The target is ribosomal protein L19 from malvids.

Target sequence: MVSLKLQKRLAASVLKCGRGKVWLDPNEINEISMANSRQNVRKLVKDGFIIRKPTKIHSRSRARRMKEAKRKGRHSGYGKRRGTREARLPTKILWMRRMRVLRSAL

Starting nanobody, numbered sequentially along the chain: QVQLAESGGGLVQPGGSLRLSCSASGGSSATFEEGWYRQAPGKQRELVASIRYFPGVETNYADSVKGRFTISRDNVEKRVYLEMNNLKPEDTAVYYCNADRRDGNYWGQGTQVTVSS

In silico complex, binder last:
Amino acid sequence: MVSLKLQKRLAASVLKCGRGKVWLDPNEINEISMANSRQNVRKLVKDGFIIRKPTKIHSRSRARRMKEAKRKGRHSGYGKRRGTREARLPTKILWMRRMRVLRSAL
Amino acid sequence: QVQLAESGGGLVQPGGSLRLSCSASGGSSATFEEGWYRQAPGKQRELVASIRYFPGVETNYADSVKGRFTISRDNVEKRVYLEMNNLKPEDTAVYYCNADRRDGNYWGQGTQVTVSS
Repeated sequence: MVSLKLQKRLAASVLKCGRGKVWLDPNEINEISMANSRQNVRKLVKDGFIIRKPTKIHSRSRARRMKEAKRKGRHSGYGKRRGTREARLPTKILWMRRMRVLRSAL
Repeated sequence: QVQLAESGGGLVQPGGSLRLSCSASGGSSATFEEGWYRQAPGKQRELVASIRYFPGVETNYADSVKGRFTISRDNVEKRVYLEMNNLKPEDTAVYYCNADRRDGNYWGQGTQVTVSS
């Protein structure tokens, strides 16, 4: 059974926050479980697999990141502002992918 | 370079079932959210189901598929599935997988699902 208690404790220490503010990427549990030192955990933090969760207070920093993510077509998990959804998968790119597949099959 | 590949689409009769699968290759970045979208002819792309991972785990379904479709993830195989049961003609569409990762938002090429007698 894979336990991440050690990794969460180490991450809280590395991030200088409580364990409740530590996010461990649930899709990379096996890789995270192999980290058994502060140095290994620092590498996972650098690569973004361990993150200090933001506070619930809205700051301008989050608003700026949201604006940038929306410009790139992100924010798909929150049901607000799906805006120009064409920007996430432009018709041009989808068409080019189809043409490449068709050409390679010939 | 991150590549998403869908599989499992096809032709099925009303009331039938299909299981879509999506795999990712390339890249080394955390995944914040994964999901399935669909686009029927003449309609805009719509969310079908999603799993959010950051800041916490949460699943969402479109009202039209609740109780019939189930999204899941296999962390060992790094695959996202969409189990589609009791399929109806209005489910006919191209289905796309999507991954919202720290380094970008990625889409698969799409797989056709056709529900017709």

Every structure and binding outcome here is a computed prediction, and none comes from measurement.

What happens when the starting binder takes S29L's chemical opposite in CDR1, an acid, along with a tyrosine in CDR3: S29D+R102Y?

Prediction: The variant is predicted to bind worse. In the starting binder, Arg102 hydrogen-bonds to the backbone of target Asp47 and rests against target Gly48, while Ser29 only grazes target Phe49. Losing the arginine near an acidic residue may matter, but the variant has no reliable pose to confirm this.

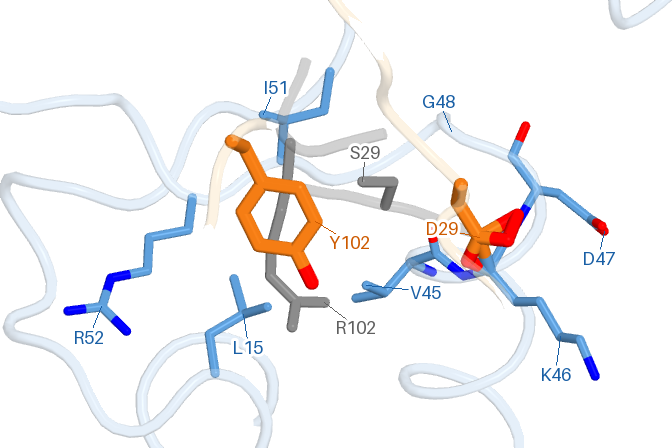
S29D+R102Y near target Lys46, Asp47 and Gly48, with old side chains gray, new ones orange and target residues blue. Here and below, any dashes link polar atoms that lie close in one sampled model; only those that persist from model to model count as bonds in the text.

How does the starting binder respond to S29L+R102K?

Prediction: Predicted affinity increases, and this variant becomes the current lead. Binder Leu29 lies against target Asp47, and binder Lys102 keeps a positive charge beside target Asp47 and Gly48, though without the arginine's hydrogen bond. As the pose shifts, binder Ala30 leaves target Trp23 and gains a backbone-to-backbone hydrogen bond with target Asp47. Binder Asn75 replaces Arg73 in hydrogen-bonding to target Asn27, and binder Pro55 loses its bond to target Lys53. The benefit may come from this overall reseating.

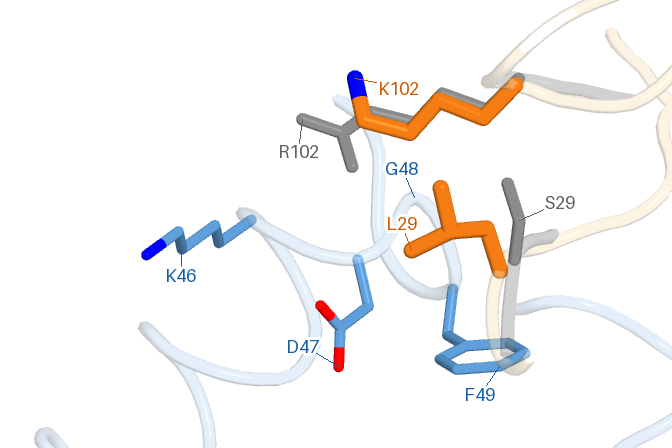
S29L+R102K beside target Asp47, Gly48 and Phe49.

What do two adjacent CDR3 tyrosines, K102Y+D103Y, do to the current lead?

Prediction: The pair is predicted to be very harmful. It removes binder Lys102 from target Asp47 and Gly48 and replaces binder Asp103, which has no stable contact. The variant cannot be placed with confidence, so the cause stays open.

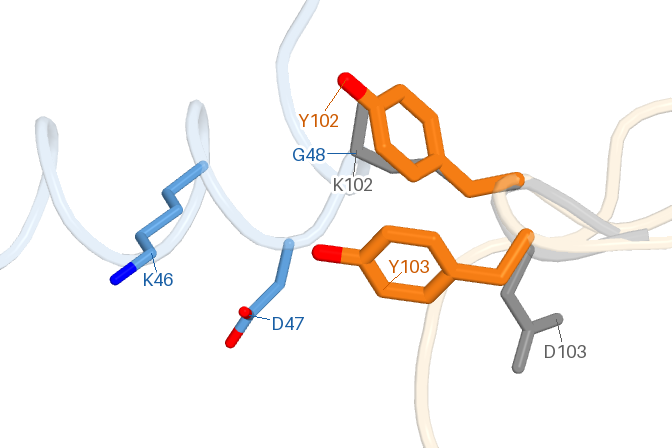
K102Y+D103Y beside target Lys46, Asp47 and Gly48.

And what of L29D+F32L+D103Y?

Prediction: This variant is predicted to bind better, and all three changes are carried forward. In a shifted pose, binder Tyr103 reaches the backbone of Lys46, in a target helix, making a hydrogen bond that the shorter aspartate lacks. The binder's CDR1 actually touches less: Asp29 only brushes target Asp47 and Phe49, and Leu32 keeps target Trp23 but gives up Ile51. The new bond is a plausible contributor, although no change is tested alone.

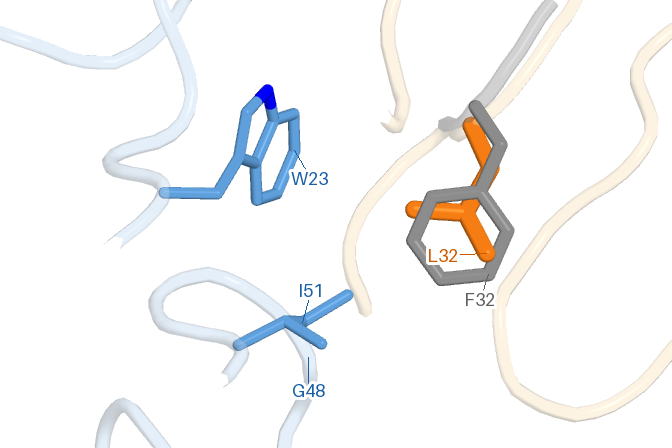
F32L with target Trp23, Gly48 and Ile51.

Where does S28G+F54Y+Y103L, one change in each CDR, take the current lead?

Prediction: Predicted affinity decreases sharply. Binder Tyr54 meets target Trp23 and Ile51 as phenylalanine does, and binder position 28 remains marginal. However, binder Leu103 has no hydroxyl to offer target Lys46, and binder Ala30 loses its backbone bond to target Asp47. These losses probably outweigh a new contact between binder Pro55 and target Lys53.

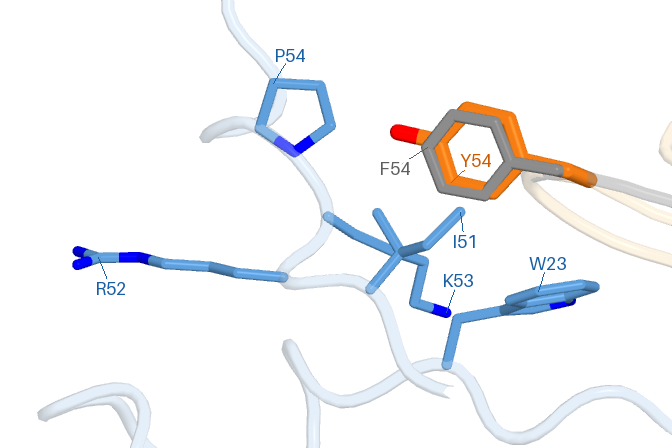
F54Y with target Trp23, Ile51 and Lys53.

What follows from exchanging two binder tyrosines, Y53L+Y103W?

Prediction: The variant is predicted to bind far worse. In the current lead, Tyr53 lies against the target's Pro26 and Asn27 and makes a backbone hydrogen bond with its Trp23. Leucine may cover that loop less well than a flat ring, and tryptophan may not reproduce the bond to target Lys46, but no dependable pose is available to check.

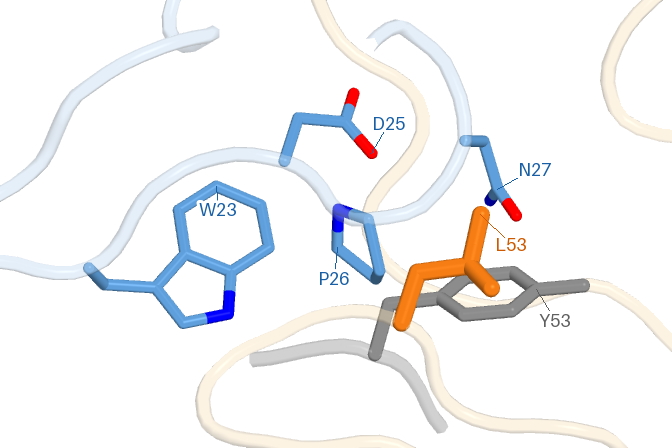
Y53L near target Trp23, Pro26 and Asn27.

How does the more flexible combination L32M+P55G fare?

Prediction: It is predicted to be strongly harmful. Binder Leu32 sits against target Trp23, while binder Pro55 only skims target Trp23 and Lys53. Replacing rigid proline with glycine could loosen CDR2, though this is conjecture because the variant's placement is uncertain.

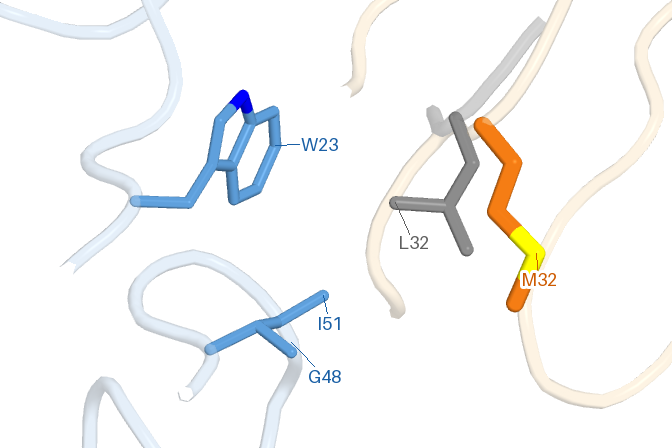
L32M near target Trp23, Gly48 and Ile51.

What if one ring gains a hydroxyl and another loses one, as in F54Y+Y103F?

Prediction: Predicted affinity decreases greatly. Binder Tyr54 retains target Trp23 and Ile51, but binder Phe103 hardly reaches target Lys46 and makes no hydrogen bond. Binder Lys102 also leaves target Asp47, while binder Ala30 picks up target Trp23. The missing hydroxyl is a likely cause, although the added one may carry its own cost.

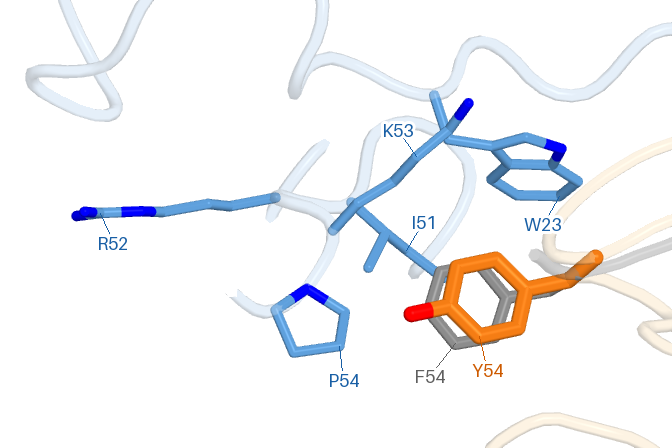
F54Y among target Trp23, Ile51 and Pro54.

What about the same CDR2 change with glycine in CDR3, F54Y+Y103G?

Prediction: This variant is predicted to bind much worse. No trustworthy pose emerges, but glycine removes the whole side chain that bonds to target Lys46. Since F54Y always comes with the loss of binder Tyr103, its own effect is unknown.

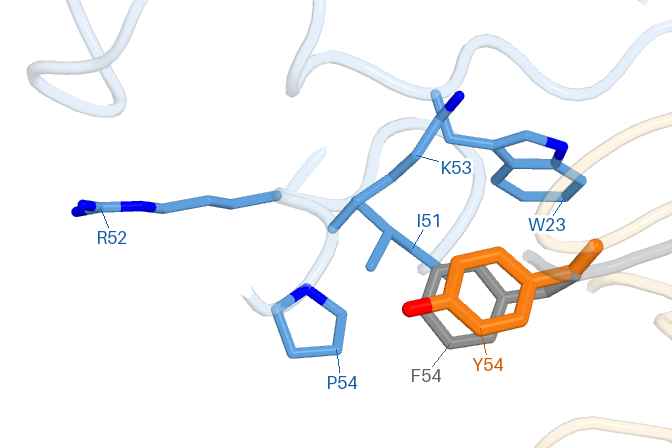
F54Y beside target Trp23, Ile51 and Arg52.

How do polar side chains serve in place of three aromatic ones, in Y53R+F54Q+Y103N?

Prediction: Together they are predicted to be very harmful. The current lead's CDR2 rings cover target Trp23, Pro26 and Ile51, largely nonpolar surfaces that arginine and glutamine probably suit poorly. Binder Tyr103 is gone as well, and the new contacts cannot be modelled reliably.

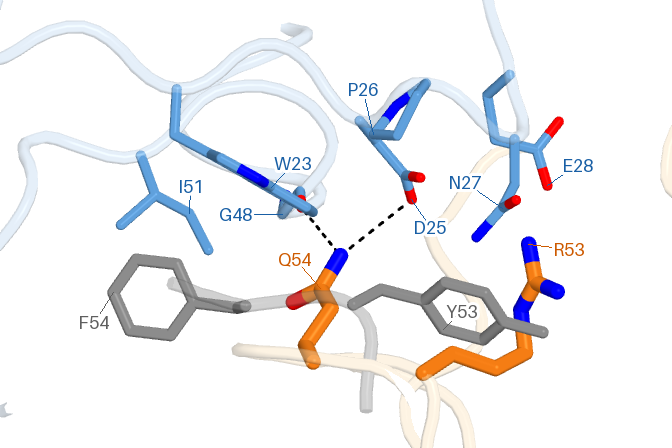
Y53R+F54Q near target Trp23, Pro26, Asn27 and Ile51.

What happens if only CDR2 changes, with Y53E+F54I?

Prediction: Predicted affinity decreases steeply, even with binder Tyr103 intact. Glutamate would bring a negative charge near target Asp25 and Pro26, and isoleucine offers target Trp23 no aromatic face. The variant finds no convincing pose, but the result suggests that at least one CDR2 ring matters.

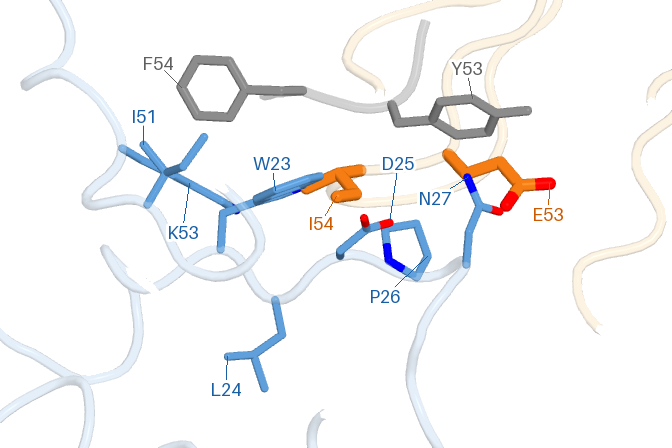
Y53E+F54I near target Trp23, Asp25, Pro26 and Ile51.

What does S28N+K102Y do to the current lead?

Prediction: The pair is predicted to be very helpful, and the variant becomes the current lead. Binder Tyr102 keeps the lysine's contacts with target Asp47 and Gly48 and extends to target Ile51, whose hydrocarbon side chain suits a ring. The pose shifts, and binder Asp29 settles against target Asp47. Binder Asn28, like the serine, only grazes the target, so the contacts point to Tyr102 without isolating it. The same tyrosine appears in two earlier variants predicted to bind worse, which suggests that its value depends on its surroundings.

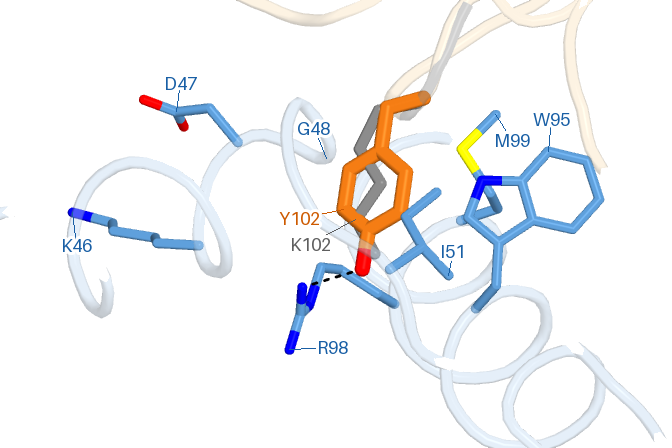
K102Y with target Asp47, Gly48 and Ile51.

What comes of restoring two starting residues in CDR1, D29S+L32F?

Prediction: The variant is predicted to bind far worse. In a shifted pose, binder Phe32 adds target Ile51, Leu89 and Ile93 to its contact with Trp23, and binder Ala30 and Thr31 gain contacts too. Yet binder Ser29 scarcely meets target Asp47, and binder Tyr102 loses target Ile51. The two rings may compete for that isoleucine, which would fit both earlier setbacks with Tyr102, since those binders also carry Phe32.

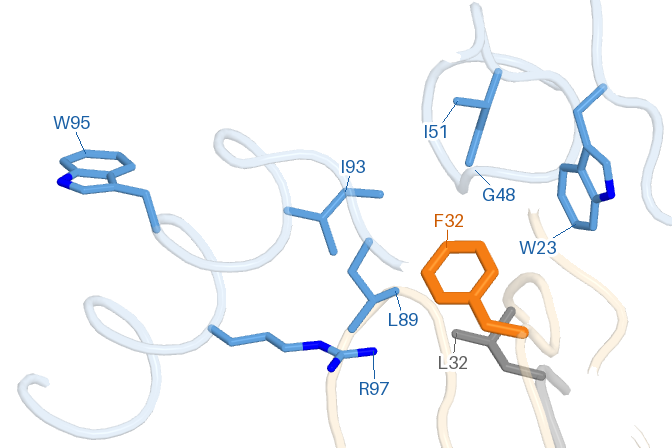
L32F with target Trp23, Ile51, Leu89 and Ile93.

How does the current lead respond to A30G+L32Y+Y102R?

Prediction: Predicted affinity decreases markedly. Binder Ala30 normally nestles against target Gly48 and Phe49, and glycine removes its methyl group. The other changes put a larger residue by target Trp23 and take the CDR3 ring away from target Ile51. Without a credible pose, these effects cannot be separated.

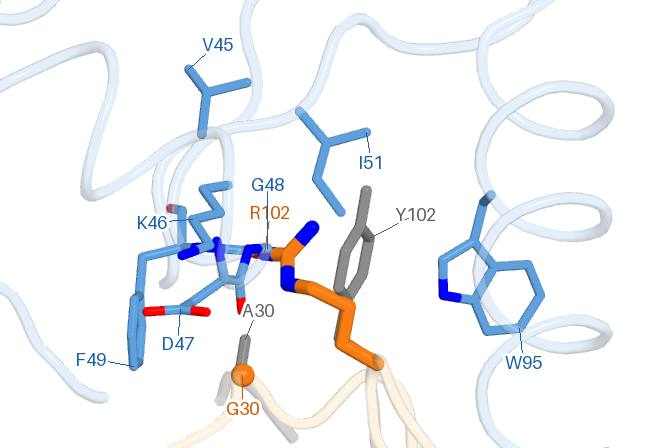
A30G+Y102R near target Asp47, Gly48, Phe49 and Ile51.

What is the effect of three larger side chains, N28M+A30L+G104S?

Prediction: They are predicted to be highly harmful. Binder Asn28 and Gly104 have little or no target contact, whereas Ala30 lies close enough to bond with the backbone of target Asp47. Leucine might crowd that approach, though the modelled complex is too uncertain to show it.

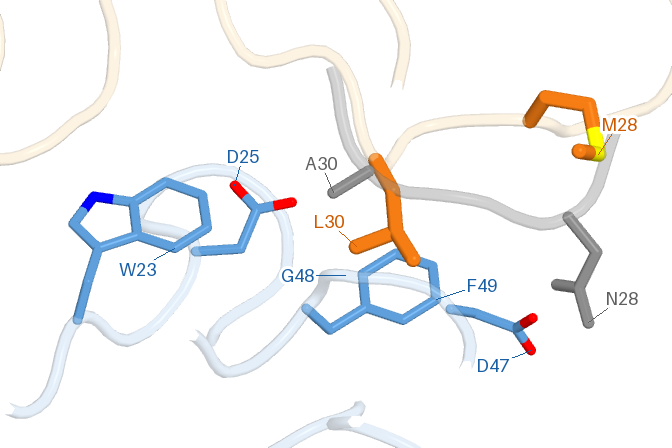
N28M+A30L near target Asp47, Gly48 and Phe49.

What if CDR1 gains a ring while CDR3 gives one up, in L32F+Y103G?

Prediction: This variant is predicted to bind much worse. By now the current lead's Tyr103 hydrogen-bonds to both target Lys46 and Asp47, and glycine keeps neither bond. The pose shifts and binder Asp29 leaves target Asp47. Binder Phe32 gains target Ile51, and binder Ala30 gains target Trp23 and Asp25, but these apparently cannot replace the hold on the helix.

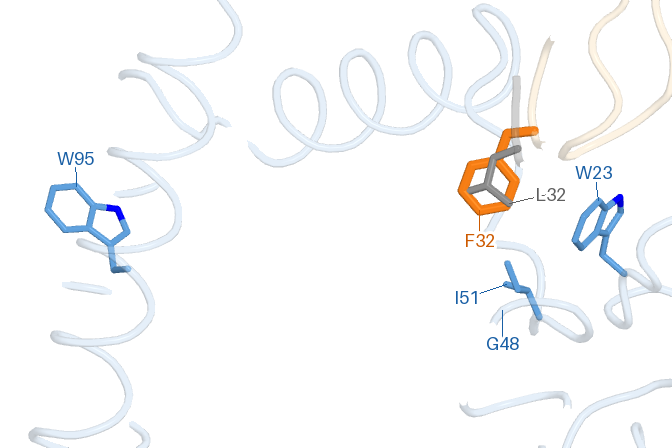
L32F beside target Trp23, Gly48 and Ile51.

Where does Y102L+Y103N leave the binder?

Prediction: Predicted affinity decreases substantially. Both positions leave the patch around target Asp47 as the pose changes. Binder Leu102 instead touches target Met96 and makes a backbone hydrogen bond with target Arg97, while binder Asn103 only brushes target Arg97 and Arg100. The tyrosines seem to help hold CDR3 at its site.

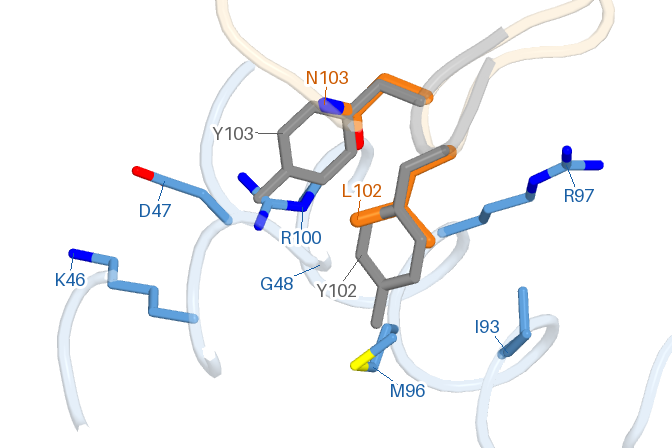
Y102L+Y103N with target Lys46, Asp47, Met96 and Arg97.

How does added hydrophobic bulk in CDR1, D29W+A30L, play out?

Prediction: It is predicted to be severely harmful. Binder Asp29 and Ala30 fit closely along target Asp47 to Phe49, and the variant has no well-defined pose. Crowding would fit both variants containing A30L, but neither tests that change alone.

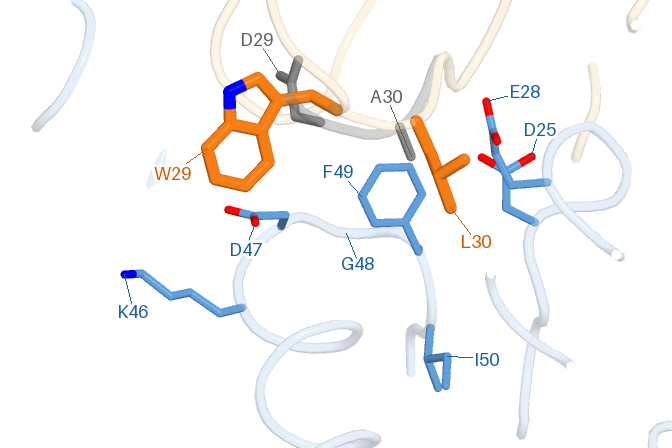
D29W+A30L near target Asp47, Gly48 and Phe49.

The best design overall is the lead established by S28N+K102Y. It differs from the start by S28N+S29D+F32L+R102Y+D103Y, has a confidently modelled interface, and is predicted to bind far better than the starting nanobody.

Final sequence: QVQLAESGGGLVQPGGSLRLSCSASGGNDATLEEGWYRQAPGKQRELVASIRYFPGVETNYADSVKGRFTISRDNVEKRVYLEMNNLKPEDTAVYYCNADRYYGNYWGQGTQVTVSS

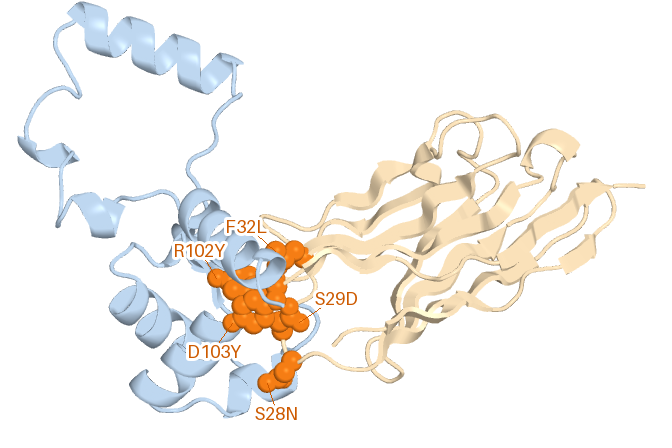
The whole final complex, with the target pale blue, the binder pale orange and the side chains that differ from the start as orange spheres.

So what does this target want from a binder? Around target Lys46 to Ile51, the predictions favor two CDR3 tyrosines: Tyr102 to span target Asp47, Gly48 and Ile51, and Tyr103 to hydrogen-bond with target Asp47 and the Lys46 backbone. In CDR1 they favor a small Ala30, whose backbone pairs with that of target Asp47, with Asp29 alongside and a medium-sized, nonpolar Leu32 on target Trp23.

In CDR2 the predictions favor rings, with Tyr53 on target Pro26 and Asn27, and Phe54 on target Trp23, Ile51 and Pro54. The binder's framework, never varied, adds Arg73, Asn75 and Lys78 around target Asn27, with Lys78 also forming a salt bridge to target Glu28.

The predictions argue against removing the CDR2 rings, replacing binder Tyr103, resizing binder Ala30, or pairing Phe32 with Tyr102 in the binder, even when new contacts appear. Because every variant combines changes, these preferences apply most safely as a set.